Interviewer: The target is the Cyclin N-terminal domain-containing protein from Auriculariales sp. MPI-PUGE-AT-0066: MKLEYHRLASKLALYLKPIAKYCATFIADLGSSPNSEKLVDYIVWSIRRTRLRAWRGTACGALILLGRLKEQSQIVVGGSVWRSGRRVWILAFMLAGKSLVDNCFDQQAWAEMAKTMMTREMLDRLEREWCRTLDWRLVITEAERSQFSRM

The starting nanobody, numbered sequentially, is: QVQLQESGGGLVQAGGSLRLSCAASGRTFSLLSMGWFRQAPGKEREFVTAINWLGNYTNYADSVKGRFTISRDNAKNTAYLQMNSLKPEDTAVYYCAGRYVLISRSDEEYRYWGQGTQVTVSS

The two are predicted to dock like this:
């Protein structure tokens, strides 16, 4: 029983780690922040914590939204937010989750996941700011997600 | 900021081959999807091909399918366009373009552009 639990936990971590490393590298390079094991670990934890059936699509959607935000960067996404890869990740993952998954977590659940990095009020403000920056282009199509089919 | 520079253009006989390169400056090449567009005199710029940032998803204009191959080498920060079986109608200025993550057939979606390289295919 304990051995099987450790094997399952190790298998799950190994399964999620490759995509979490891609996401962490993406975020670090976009924001010029350090790529760290803490960011990779947070990404793995956040995916597991949400238990979304479409977690791969949601993670890919997060990267798509971050790319859209970076292309608008001279307008909006600057300052201290980009220096925290975990803040950047959870905001992008939340927006993608809300865009792709019916009955996604409510805002309090997202705030609880982000509580070590920002207040509920900061989360709400940044969400509105990012939506405005994206000109409310939050839809992530199946064709767009399919470009990640081999992640 | 990303800067793109094409090379490898020139004059070639119909049926010949050329390989274009697009070298990127900056640290984010591995996050960019890369596209090739071309513009003949008096015509609008048109899509040729694109490859996504992971290198595992490509798209080709019908007019070049089977003759052109896009590839990338992230270690060299370079994208390539192998052009085979060239035809006079392939004569154009070829531009490489970049955007984060997704490819698109629309040139309006690409943020970063090279200055272009001339390809001339003679009969």

Designer: All structures and binding effects here are computed rather than measured, and could be mistaken.

Interviewer: The first candidate changes the binder's leucine 31 to valine and tyrosine 100 to glutamine. Leu31, in CDR1, touches the target's Phe26, Asp29 and Leu30. Tyr100, in CDR3, meets Gly67, Lys70 and Glu71, hydrogen-bonding to Glu71 through its backbone. Is the predicted grip tighter?

Designer: Seemingly not; it loosens, with no reliable placement. Both replacements shed hydrophobic surface, so either could be responsible.

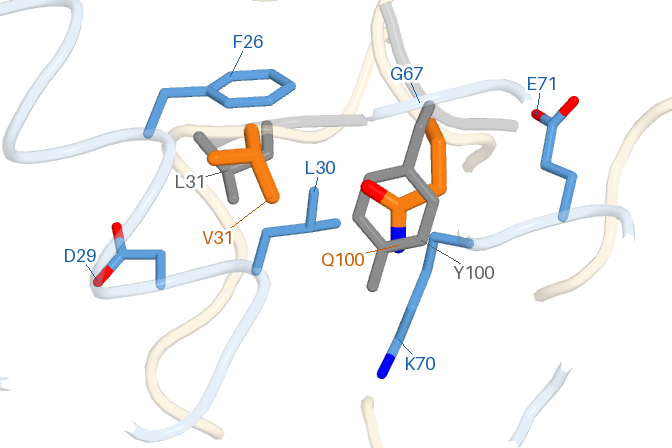
Leucine 31 to valine and tyrosine 100 to glutamine near target Phe26 and Glu71, with old side chains gray, new ones orange and target residues blue. Here and below, any dashes link polar atoms that lie close in one sampled model; the text follows the consensus of the predictions, so the two can differ.

Interviewer: Tell me whether tyrosine 100 to arginine, at that Lys70 and Glu71 contact, affects binding.

Designer: It seems to: predicted binding weakens, and the pose is uncertain. Arginine could pair with Glu71, but probably substitutes poorly for a broad ring.

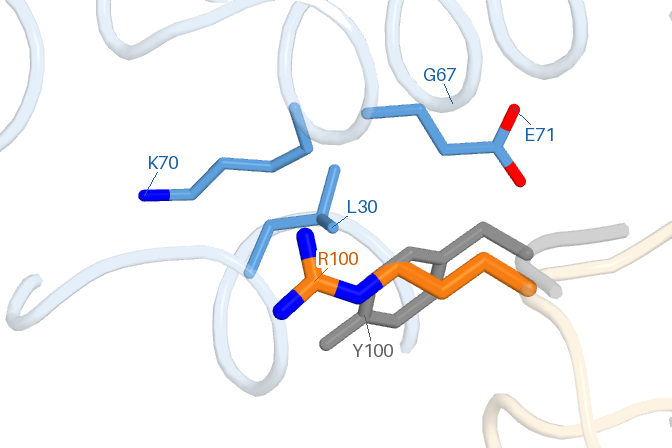
Tyrosine 100 to arginine beside target Gly67, Lys70 and Glu71.

Interviewer: In the model, does tyrosine 100 to glutamine alone tighten or loosen the complex?

Designer: It loosens it, again without a dependable pose. Charged and neutral replacements both lose, suggesting the ring matters over Gly67, where the target has no side chain.

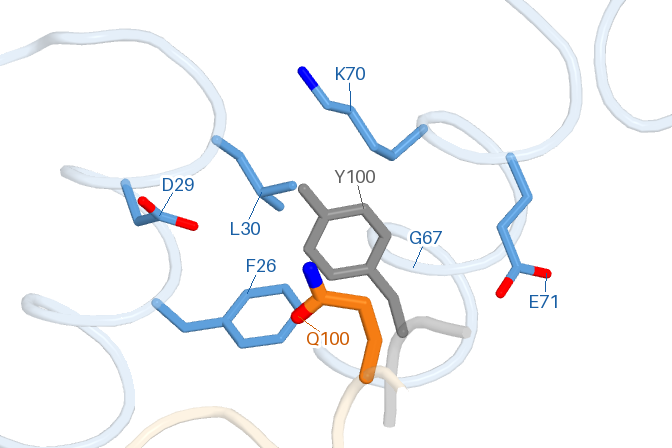
Tyrosine 100 to glutamine beside target Gly67, Lys70 and Glu71.

Interviewer: The binder's Ser30 only grazes the target's Asp29. Is serine 30 to lysine predicted to bind the target less well?

Designer: No; better binding is predicted. The long, positive side chain lies against Asp29 and forms a salt bridge, the likely source of the gain. This becomes the template, the design that further replacements build on.

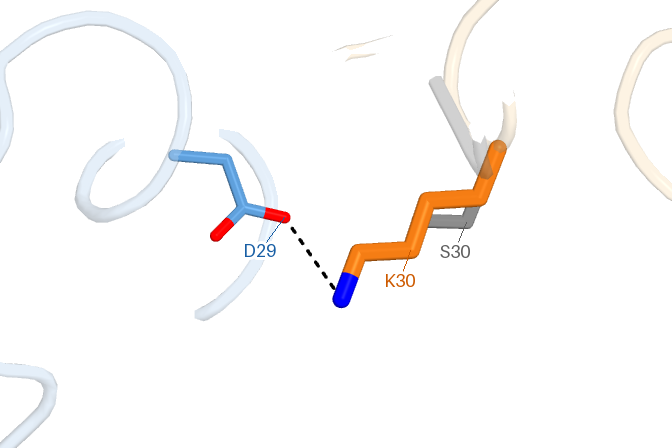
Serine 30 to lysine beside target Asp29.

Interviewer: Say we combine leucine 31 to phenylalanine, at the target's Phe26 patch, with arginine 99 to glycine. Arg99 now just brushes the target's Glu71. Gain, loss, or no real change?

Designer: A large predicted loss, with no trustworthy pose. The ring might crowd the patch, or glycine might slacken CDR3; the two effects can't be separated.

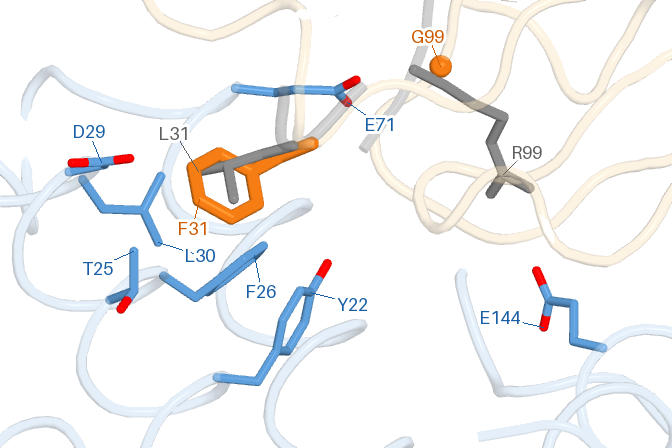
Leucine 31 to phenylalanine and arginine 99 to glycine near target Phe26, Leu30 and Glu71.

Interviewer: Report the expected outcome of leucine 31 to glycine, which removes the side chain touching target Phe26, Asp29 and Leu30.

Designer: Likely impaired relative to the template, and the placement is doubtful. In this setting, leucine's hydrophobic contact appears useful.

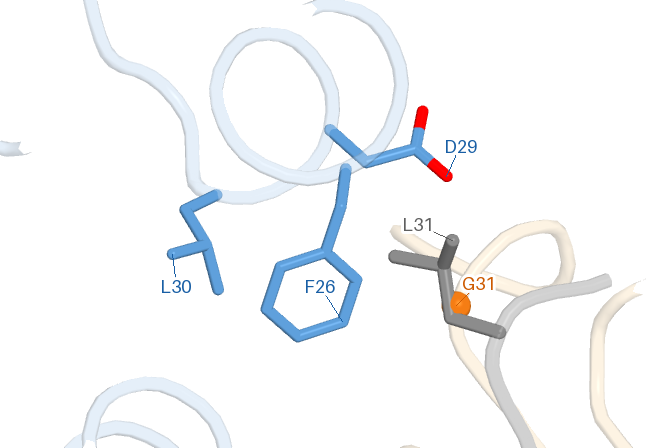
Leucine 31 to glycine beside target Phe26, Asp29 and Leu30.

Interviewer: Take lysine 30 to serine, tyrosine 57 to phenylalanine and valine 101 to methionine. The old residues contact target Asp29, Gln147 and Phe26, respectively. Does this candidate hold tighter in the model?

Designer: Seemingly not; its grip loosens sharply, and no pose is convincing. Losing the salt bridge may contribute, but three things change at once.

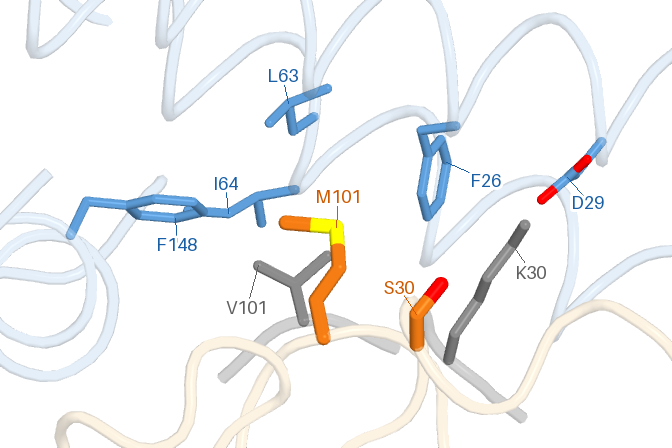
Valine 101 to methionine and lysine 30 to serine near target Phe26, Asp29 and Leu63.

Interviewer: Tell me whether leucine 54 to phenylalanine with arginine 111 to proline affects binding. Leu54, in CDR2, touches the target's Tyr22. Arg111, in CDR3, touches Glu71 and hydrogen-bonds to its backbone.

Designer: It seems to: predicted binding improves, and both enter the template. Phe54 keeps the Tyr22 contact, while Pro111 rests against Glu71 without the hydrogen bond. Aromatic contact or a stiffer loop could help, though neither is isolated.

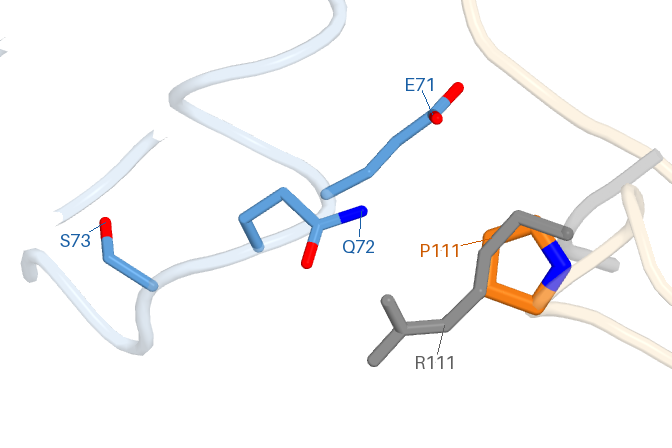
Arginine 111 to proline beside target Glu71, Gln72 and Ser73.

Interviewer: Consider lysine 30 to serine, leucine 31 to glycine and glutamate 108 to alanine. Lys30 bridges to target Asp29, Leu31 covers the Phe26 patch, and Glu108 has no steady contact. Does the modelled complex tighten or loosen?

Designer: It tightens, and all three carry forward. Ser30 hydrogen-bonds to Asp29, Gly31 scarcely reaches Phe26, and Ala108 stays off the target. The binder's Phe54, Tyr100 and Val101 gain contacts with Phe148, Phe26 and Leu63, respectively, while Trp53 leaves Phe148 and Tyr100 leaves Leu30. Glycine alone lost earlier, so its effect may depend on how the surrounding loops settle.

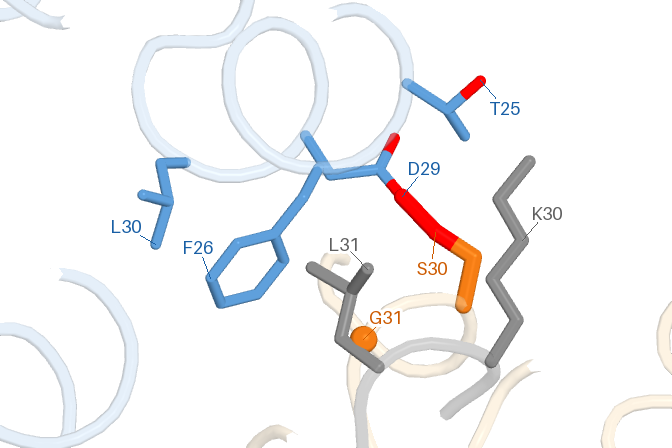
Lysine 30 to serine and leucine 31 to glycine beside target Phe26, Asp29 and Leu30.

Interviewer: The binder's Phe29 has no steady contact, and Tyr57 leans on the target's Gln147. Is phenylalanine 29 to threonine with tyrosine 57 to phenylalanine expected to bind less well than the template?

Designer: No; far better binding is expected, making this the template. The backbones of Thr29 and Ser30 now hydrogen-bond to target Asp29, and Phe57 keeps Gln147. The binder's Phe54 gains Leu63 and Leu102 gains Phe148, though Val101 leaves Phe26. CDR1 may be seated better, but neither replacement earns sole credit.

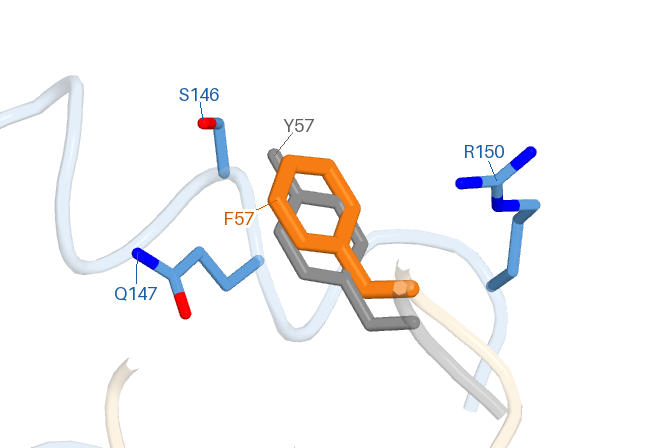
Tyrosine 57 to phenylalanine beside target Ser146, Gln147 and Arg150.

Interviewer: Say we make phenylalanine 54 to valine and tyrosine 100 to asparagine. Phe54 now touches target Tyr22, Leu63, Phe148 and Met151, and Tyr100 spans Phe26 and the Glu71 helix. Gain, loss, or no real change?

Designer: A large predicted loss, with no credible pose. That fits the earlier losses at position 100, though valine may contribute.

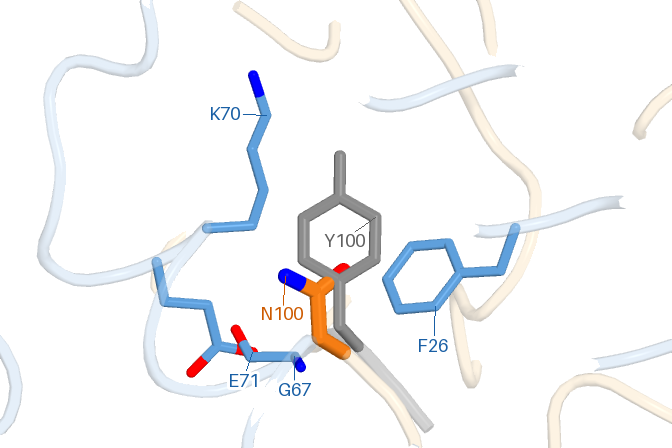
Tyrosine 100 to asparagine, laid onto the earlier design's pose, near target Phe26, Gly67 and Glu71.

Interviewer: Report the expected outcome of valine 101 to methionine alone. Val101 sits against target Leu63, Ile64 and Phe148.

Designer: Likely comparable to the template, which stays. Methionine keeps Leu63 and Ile64 and trades Phe148 for Phe26, which the binder's Thr28 also reaches. This hydrophobic patch seems to accept either side chain.

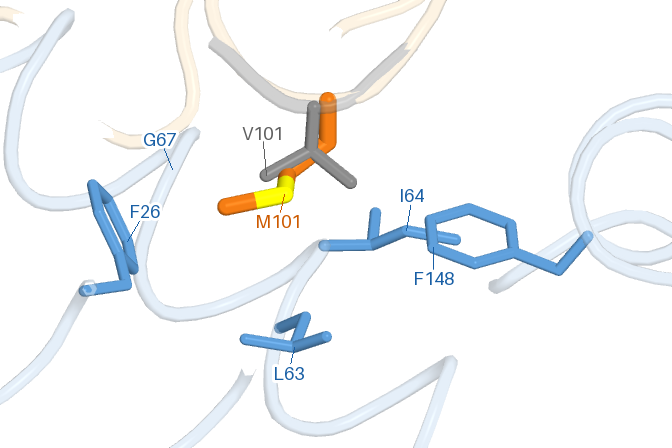
Valine 101 to methionine among target Phe26, Leu63, Ile64 and Phe148.

Interviewer: Both binder positions 54 and 101 touch target Leu63 and Phe148. Does phenylalanine 54 to leucine with valine 101 to proline give a tighter predicted hold?

Designer: Seemingly not; it loosens greatly, and the placement is unreliable. Proline may distort CDR3, but its effect isn't separated from leucine's.

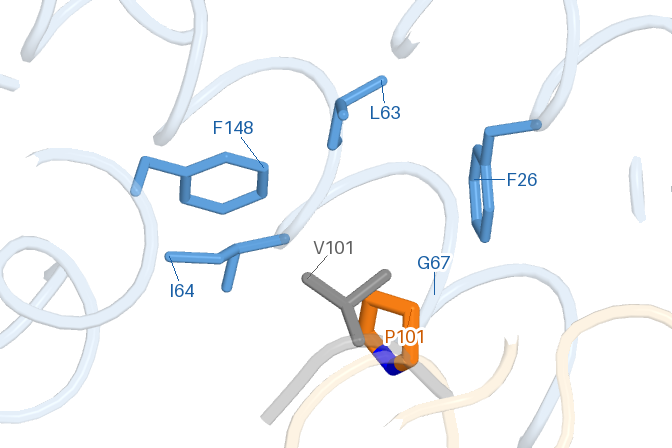
Valine 101 to proline among target Leu63, Ile64 and Phe148.

Interviewer: Tell me whether asparagine 52 to tyrosine with phenylalanine 57 to tyrosine affects binding. Asn52 hydrogen-bonds to the backbone of target Gln147, which Phe57 also touches.

Designer: It seems to: predicted binding weakens markedly, with no settled pose. Earlier templates accommodated Tyr57, so I suspect the bulky ring at 52 disrupts that hydrogen bond.

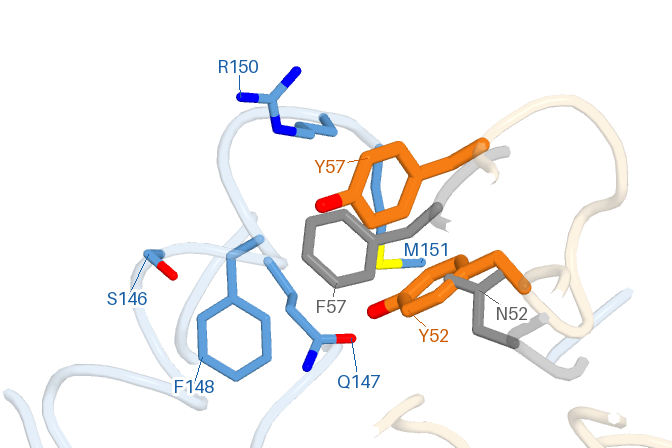
Asparagine 52 to tyrosine and phenylalanine 57 to tyrosine near target Gln147 and Arg150.

Interviewer: In the model, does phenylalanine 54 to proline, at the target's Tyr22, Leu63, Phe148 and Met151 patch, tighten or loosen the complex?

Designer: Neither; modelled binding is about the same, and the template stays. Proline keeps all those contacts except Leu63, while the binder's Leu102 loses Phe148. A compact nonpolar ring apparently suffices, so the losses involving valine and leucine here may owe more to their accompanying replacements.

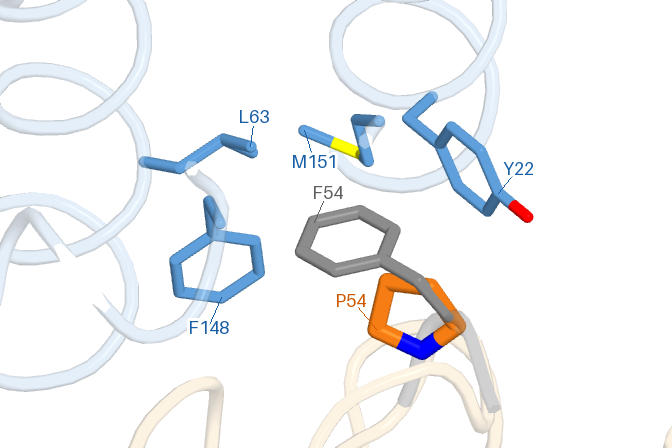
Phenylalanine 54 to proline among target Tyr22, Leu63, Phe148 and Met151.

Interviewer: Which design comes out best overall?

Designer: The template carrying Thr29, Gly31, Phe54, Phe57, Ala108 and Pro111, with Ser30 restored. It is predicted to bind far better than the start, with a confidently modelled interface: QVQLQESGGGLVQAGGSLRLSCAASGRTTSGLSMGWFRQAPGKEREFVTAINWFGNFTNYADSVKGRFTISRDNAKNTAYLQMNSLKPEDTAVYYCAGRYVLISRSDAEYPYWGQGTQVTVSS

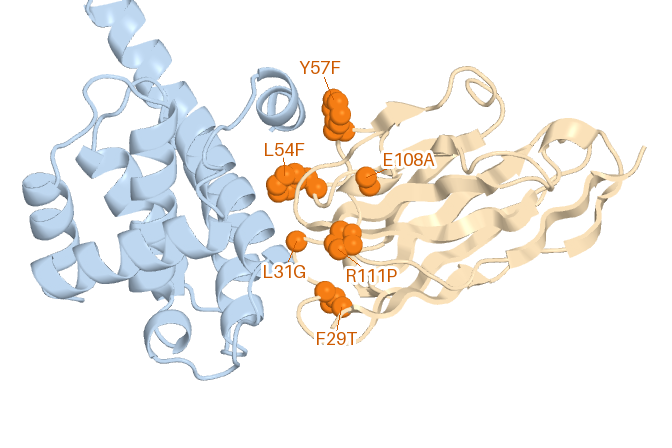
The whole final complex, target pale blue and binder pale orange, with side chains that differ from the start as orange spheres.

Interviewer: What does this target want from a binder?

Designer: The predictions favor nonpolar cover for its Tyr22, Phe26, Leu63, Ile64 and Phe148. The binder supplies Trp53, phenylalanine or proline at 54, valine or methionine at 101, and Leu102. Tyrosine at 100 is favored against the target's Gly67, Lys70 and Glu71.

Polar contacts anchor the edges. The binder's Asn52 and the Ile103 backbone hydrogen-bond to target Gln147, with Phe57 alongside. Target Asp29 takes either a salt bridge from Lys30 or, in the best design, hydrogen bonds from Thr29 and Ser30.

The predictions argue against trading Tyr100 for a polar, nonaromatic side chain, or removing Leu31's side chain in isolation. Tyrosine at 52, proline at 101, glycine at 99 and phenylalanine at 31 also deserve caution, though each loses only in combination.